# Designing a nanobody against the sulfur carrier ThiS

A phenylalanine sits just ahead of the glycine-rich tail of ThiS, a sulfur carrier protein from Bacillota. Its ring belongs to the site this nanobody addresses, along with neighboring strands, loops and a short helix. Every structure and binding effect here is computed, and none has been measured.

Target sequence: MTLNGVEKEVPGKISLLELLQQEGFQTERIAVEKNGEIIPKAAYEATWISETDKLEVVSFVGGG

Starting nanobody: QVKLEESGGGLVQAGGSLRLSCAASGRTSEIELVGWFRQTPGKERELVAAIMMEDGATHYADSVKGRFTISRDNAKSTVYLQMNSLKPEDTAVYYCAAVLEGDPRSYWGPGTQVTVSS

Folding the sequences together gives this model.
Amino acid sequence: MTLNGVEKEVPGKISLLELLQQEGFQTERIAVEKNGEIIPKAAYEATWISETDKLEVVSFVGGG
Amino acid sequence: QVKLEESGGGLVQAGGSLRLSCAASGRTSEIELVGWFRQTPGKERELVAAIMMEDGATHYADSVKGRFTISRDNAKSTVYLQMNSLKPEDTAVYYCAAVLEGDPRSYWGPGTQVTVSS
């Protein structure tokens, strides 16, 4: 699978939430795109990641 | 339910500008973020810009930084994408999408065509 353009190995069965936590993302200020679909925070735990997935995780800036 | 409708697309010459609008109706007070995506035939959709509705924090794709500006009008439940210095490679169908607090679904508009001629 790729995360922000970097190839990563996916051990067994992993949820998007677990992957984000392992990679150290702060989930309150990010957006996640999986294979061209935006994944809501409420779906992170139920979304499973496979070896063929392309993930883009972006951070928001500014605001207050 | 949230319904999204894009407007403002069209044909414009390179170097020109367009302003897209994404009007939301329904459970609009629960919208956490709105994003603009674009898709050309044969390619995956790509995120162009996004805004968090509570505090106005933004994200831009590298290909549009400095040319596109996302903004919000919470009173009208509307998000805008100001597209300046348009290039032919910006030609695509533009979609707005919303994510609501606590909802595992994302909501999408039907899309609006933007065509940039040289």

Numbering is sequential along each chain, not by an antibody scheme. Substitutions are always in the binder, and each step is compared with the parent sequence, the best design so far.

In the starting model, binder Leu33, Ala50, Met52 and His59 surround that ring, target Phe60. Binder Phe37, Val99 and Trp108 rest against target Ile38, while binder Glu32, Arg45 and Asp55 form salt bridges with target Lys41, Glu37 and Arg29, respectively.

## Step 1: CDR2 and CDR3

The variant carries Ala50→Ser, Gly56→Tyr and Arg105→Lys, and the predicted verdict is an impaired binder. Polar Ser50 only grazes target Phe60, where alanine packed, although binder Ala57 now meets the ring. Tyr56 finds no steady partner, and Lys105 stays peripheral. A hydroxyl may suit the ring poorly, but the three effects cannot be separated.

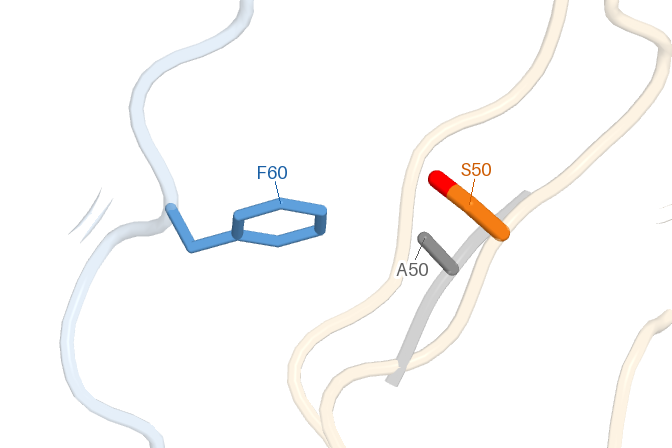
Ala50→Ser beside target Phe60, with the old side chain gray, the new one orange and target residues blue. In every panel, a dashed line is a polar contact in that particular model; the discussion ignores those that don't recur across predictions.

## Step 2: CDR3

When Ser106→Asn enters the parent sequence, predicted binding is essentially unchanged. Serine brushed target Ile38 and Pro40, whereas asparagine packs on Ile38 and hydrogen-bonds to its backbone. Losses elsewhere, including binder Arg45's salt bridge with target Glu37, may cancel that gain. Serine stays.

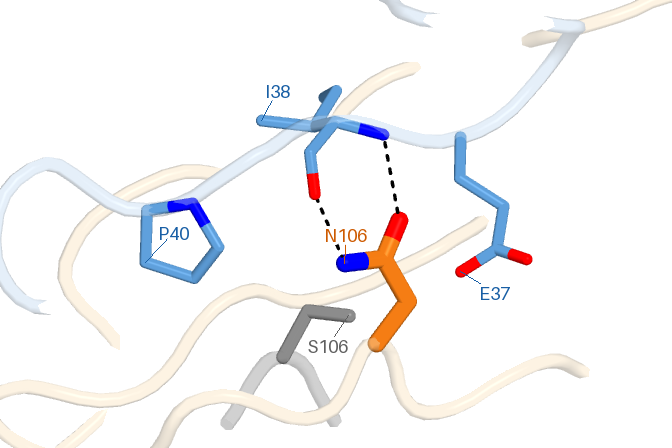
Ser106→Asn with target Glu37, Ile38 and Pro40.

## Step 3: CDR2

Introducing Ala57→Asn and His59→Leu sharply lowers predicted affinity. Binder Ala57 lay lightly against target Arg29 and the tail from Phe60 to Gly63, while His59 packed on target Val58 and Phe60. The variant cannot be placed reliably, so its contacts are unknown. Crowding at the tail or loss of the histidine ring could be responsible.

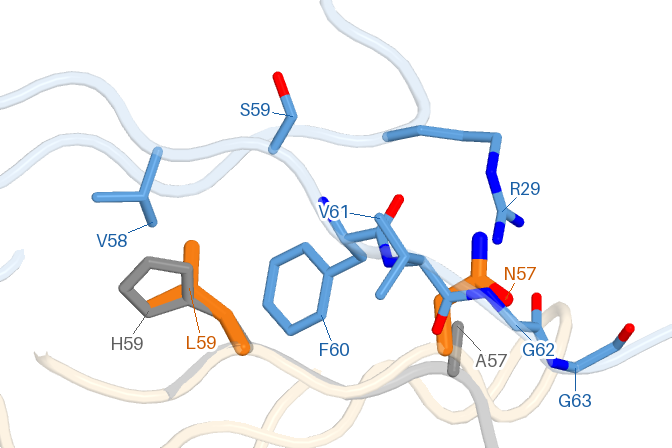
Ala57→Asn and His59→Leu, overlaid on the parent's pose, near target Arg29, Val58 and Phe60.

## Step 4: CDR3

The binder bearing Ser106→Gly is expected to hold ThiS less tightly than the parent sequence. Both residues just skim target Ile38 and Pro40, so contacts do not explain the drop. Glycine may loosen the loop.

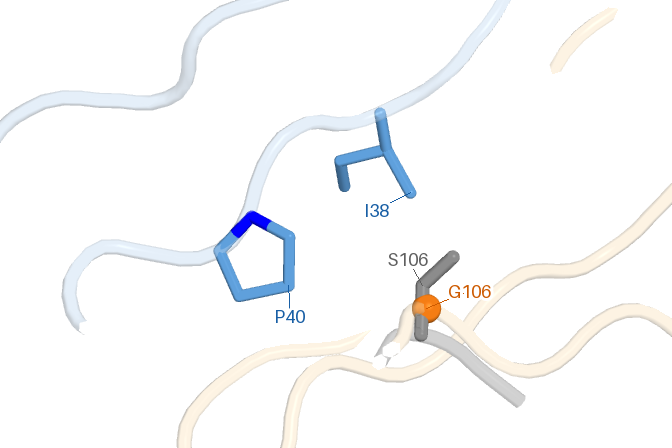
Ser106→Gly with target Ile38 and Pro40.

## Step 5: CDR2

For Ile51→Leu, the prediction is an equivalent binder. Either isomer makes only glancing contact with target Phe60, and binder Glu32 stops packing on target Lys41 at no evident cost. Isoleucine stays.

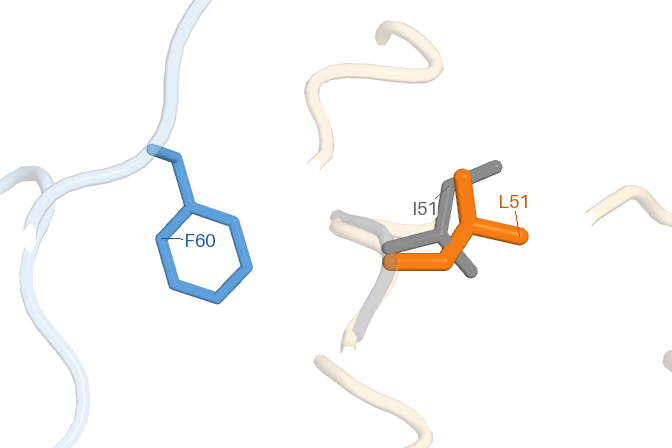
Ile51→Leu near target Phe60.

## Step 6: CDR3

With Pro104→Thr in place, modelled binding stays about the same. Threonine covers Ala42 and Ala43 in the target's helix as proline did, suggesting that this shallow patch does not need the ring. The parent sequence is retained.

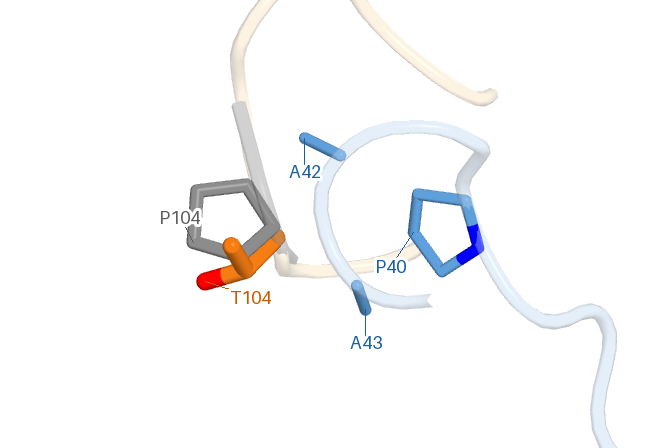
Pro104→Thr with target Pro40, Ala42 and Ala43.

## Step 7: CDR2 and CDR3

Introducing Ala57→Leu, Pro104→Ile and Ser106→Tyr greatly reduces computed affinity. Three compact residues, facing the target's tail, helix and Ile38 loop, become bulkier, and no trustworthy binding geometry emerges. As in step 3, binder position 57 has grown, which hints at limited room without isolating the cause.

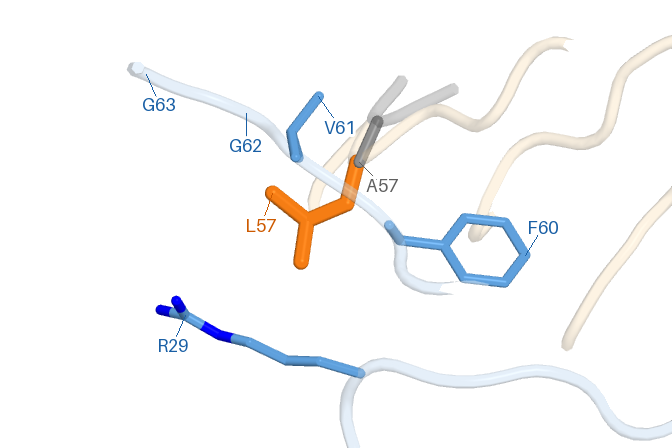
Ala57→Leu beside target Arg29 and the tail from Phe60 to Gly63.

## Step 8: CDR2

The binder bearing Ala50→Leu and Glu54→Arg is predicted to engage more tightly, and becomes the parent sequence. Leucine reaches target Val58 as well as Phe60, while binder Leu33 gains target Ile38 and binder Ala57 gains Phe60. Some contacts go, including the backbone hydrogen bond from binder Thr58 to target Val61.

Neither residue at binder position 54 touches ThiS steadily. Fuller hydrophobic packing is therefore the likelier explanation, though a charge effect remains possible.

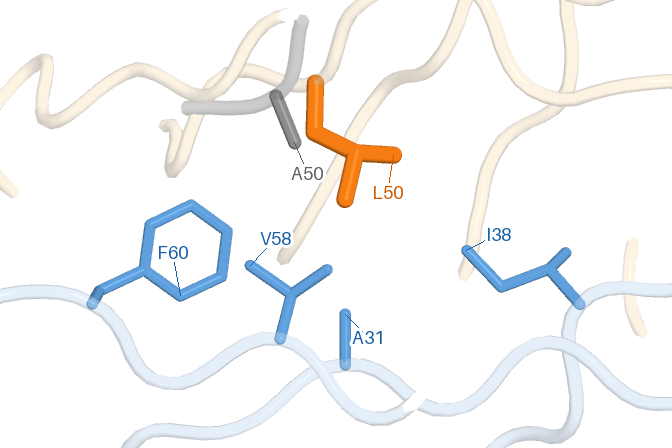
Ala50→Leu among target Ala31, Ile38, Val58 and Phe60.

## Step 9: CDR3

For Ser106→Lys, the computed verdict is a severely impaired binder. Serine packs on target Pro40 in this parent. Lysine keeps that contact and adds a salt bridge with target Glu37, plus packing and a backbone hydrogen bond at Ile38.

However, binder Leu33 leaves target Ile38, binder Phe37 leaves target Glu33, and binder Arg45 loses its hydrogen bond to the backbone of target Gly36. The long side chain seems to win local contacts by disturbing the wider fit.

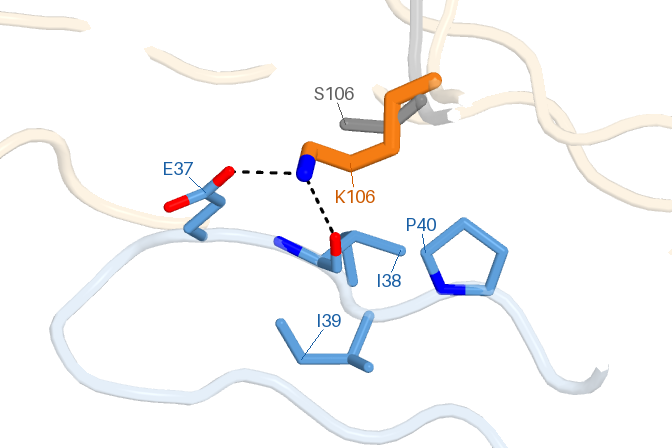
Ser106→Lys along the target stretch from Glu37 to Pro40.

## Step 10: CDR1 and CDR3

When Glu32→Trp, Arg105→Ile and Ser106→Leu are introduced, predicted binding is much weaker. Tryptophan replaces a salt bridge to target Lys41 with packing alone. Ile105 remains marginal, and Leu106 shifts from target Pro40 to Ile38. The same three outlying contacts disappear as in step 9, so bulk at binder position 106 is suspect, alongside the lost charge pair.

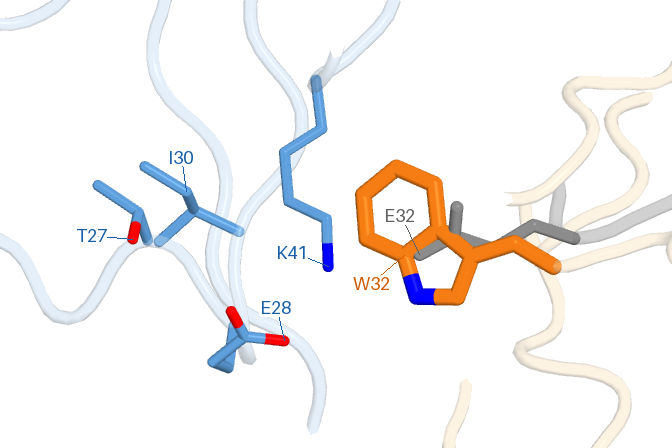
Glu32→Trp with target Thr27, Glu28, Ile30 and Lys41.

## Step 11: CDR1 and CDR3

Introducing Leu33→Asp and Pro104→Ser leaves expected affinity about level. Aspartate gives up target Ile38 but keeps Phe60 and pairs with Lys41. Serine retains target Ala43 and loses Ala42. The salt bridge, along with binder Thr58's restored backbone bond, may offset the reduced packing. Neither substitution is kept.

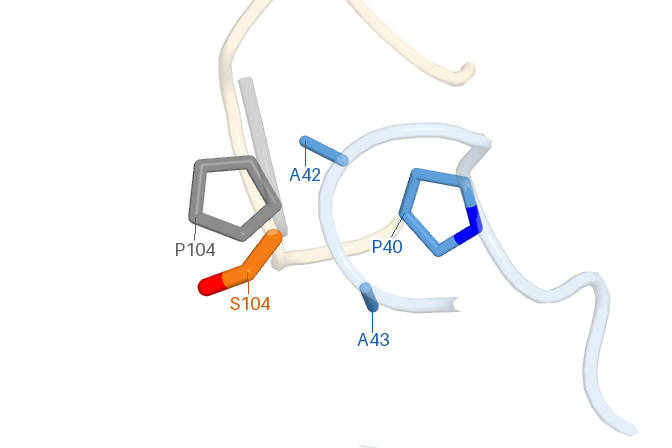
Pro104→Ser with target Pro40, Ala42 and Ala43.

## Step 12: CDR3

The binder bearing Arg105→Lys is modelled to bind about as tightly as the parent sequence. Both positive side chains only brush target Pro40. This suggests the same substitution contributed little to the decline in step 1. Arginine stays.

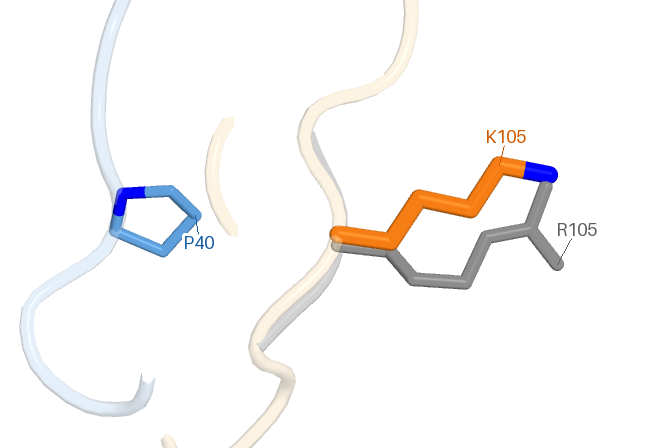
Arg105→Lys near target Pro40.

## Step 13: CDR1

For Leu33→Phe, the prediction is an improved binder, and the substitution is carried forward. The ring keeps leucine's contacts with target Ile38 and Phe60 and extends to Ala31, plausibly filling the hydrophobic space between them better.

Binder Leu47 takes over target Val58 from Leu50, and binder Trp108 packs on target Ile38. The backbone bond between binder Thr58 and target Val61, absent in the parent, returns.

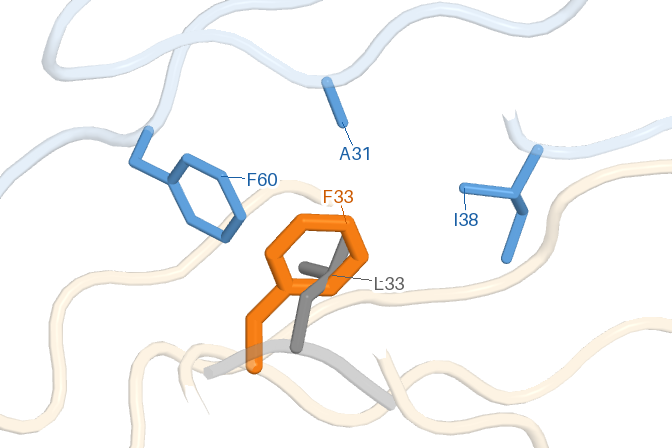
Leu33→Phe among target Ala31, Ile38 and Phe60.

## Step 14: CDR2 and CDR3

When Leu50→Ile, His59→Phe and Asp103→Val are added, computed binding weakens. Ile50 still meets target Phe60, Phe59 still meets target Val58, and Val103 is as peripheral to target Pro40 and Ala42 as aspartate was. The unchanged contacts leave the decline unexplained, and the parent sequence stands.

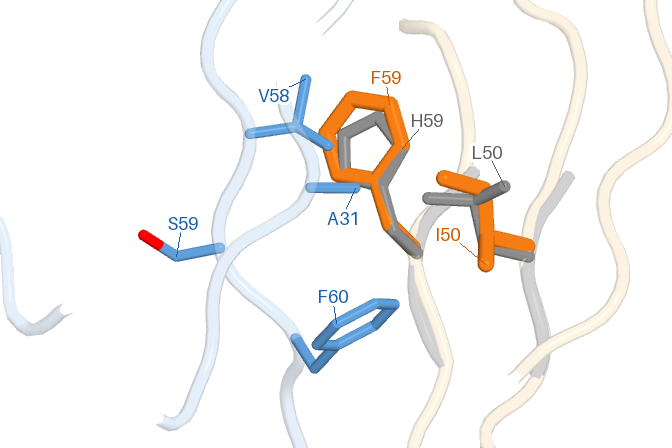
Leu50→Ile and His59→Phe with target Ala31, Val58, Ser59 and Phe60.

## Step 15: CDR2

Introducing Met52→Leu preserves predicted affinity. Leucine packs against target Phe60 as methionine did, so either hydrophobic side chain seems adequate. Binder Arg54 comes close to the like-charged target Arg29 without an apparent net penalty. The parent sequence is unchanged.

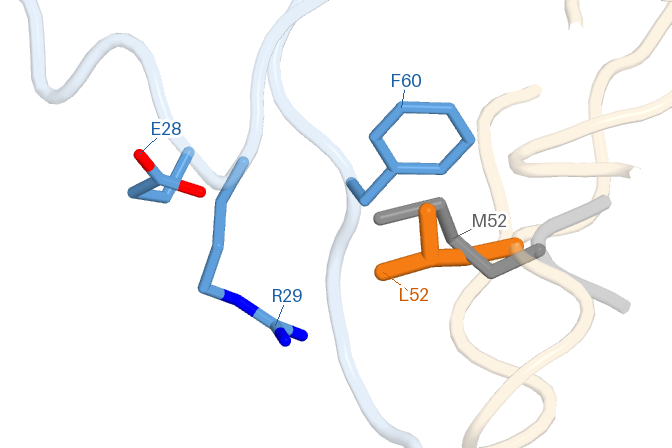
Met52→Leu with target Glu28, Arg29 and Phe60.

## Step 16: All three CDRs

The binder bearing Ile31→Leu, Met52→Leu and Gly102→Asp is expected to engage more tightly, and all three are kept. Binder position 31 still has no steady contact, Leu52 remains on target Phe60, and Asp102 grazes target Ala42 as glycine did.

The new contacts lie elsewhere. Binder Ser106 packs on target Ile38, and binder Glu101 forms a salt bridge with target Lys41, despite approaching the like-charged target Glu28. Since Met52→Leu alone was neutral, the gain probably involves the other substitutions, perhaps through a shift in CDR3.

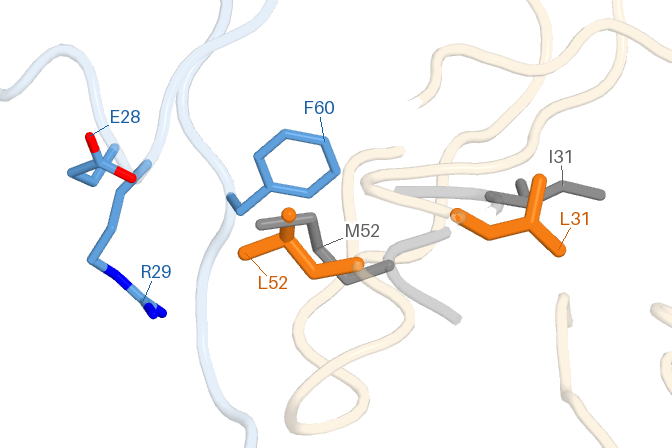
Met52→Leu and Ile31→Leu, shown with target Glu28, Arg29 and Phe60.

## The resulting design

The best design overall comes from step 16 and combines Ile31→Leu, Leu33→Phe, Ala50→Leu, Met52→Leu, Glu54→Arg and Gly102→Asp. It is predicted to bind far better than the starting nanobody, with a confidently modelled interface.

Final sequence: QVKLEESGGGLVQAGGSLRLSCAASGRTSELEFVGWFRQTPGKERELVALILMRDGATHYADSVKGRFTISRDNAKSTVYLQMNSLKPEDTAVYYCAAVLEDDPRSYWGPGTQVTVSS

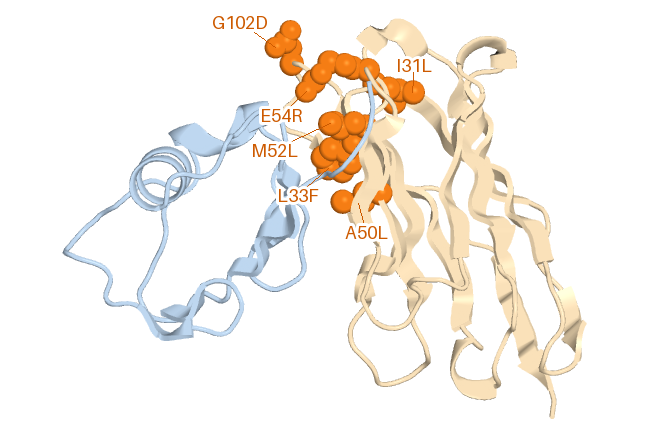
The final complex, with the target pale blue, the binder pale orange and the substituted side chains as orange spheres.

## What ThiS wants from a binder

The predictions favor hydrophobic packing around target Phe60, supplied here by binder Phe33, Leu50, Leu52 and Ala57. Phenylalanine at 33 has the cleanest evidence because it helped on its own. Leucine at 50 helped as part of a pair, and position 52 accepts leucine or methionine. Nearby, binder Phe37 and Trp108 cover target Ile38, binder Val99 covers target Pro40, and binder Leu47 and His59 cover target Val58.

Around this core, the favored model pairs opposite charges: binder Arg45 with target Glu37, binder Asp55 with target Arg29, and binder Glu101 with target Lys41. Binder Asp55 and Thr58 also make backbone hydrogen bonds to the target's tail.

The predictions favor serine or asparagine at binder position 106, and argue against glycine, lysine and probably other bulky residues there. Enlarging binder Ala57 or replacing His59 looks risky, though neither was tested alone. Binder positions 51, 104 and 105 tolerate modest changes. Above all, avoid gaining a contact at the expense of the surrounding fit.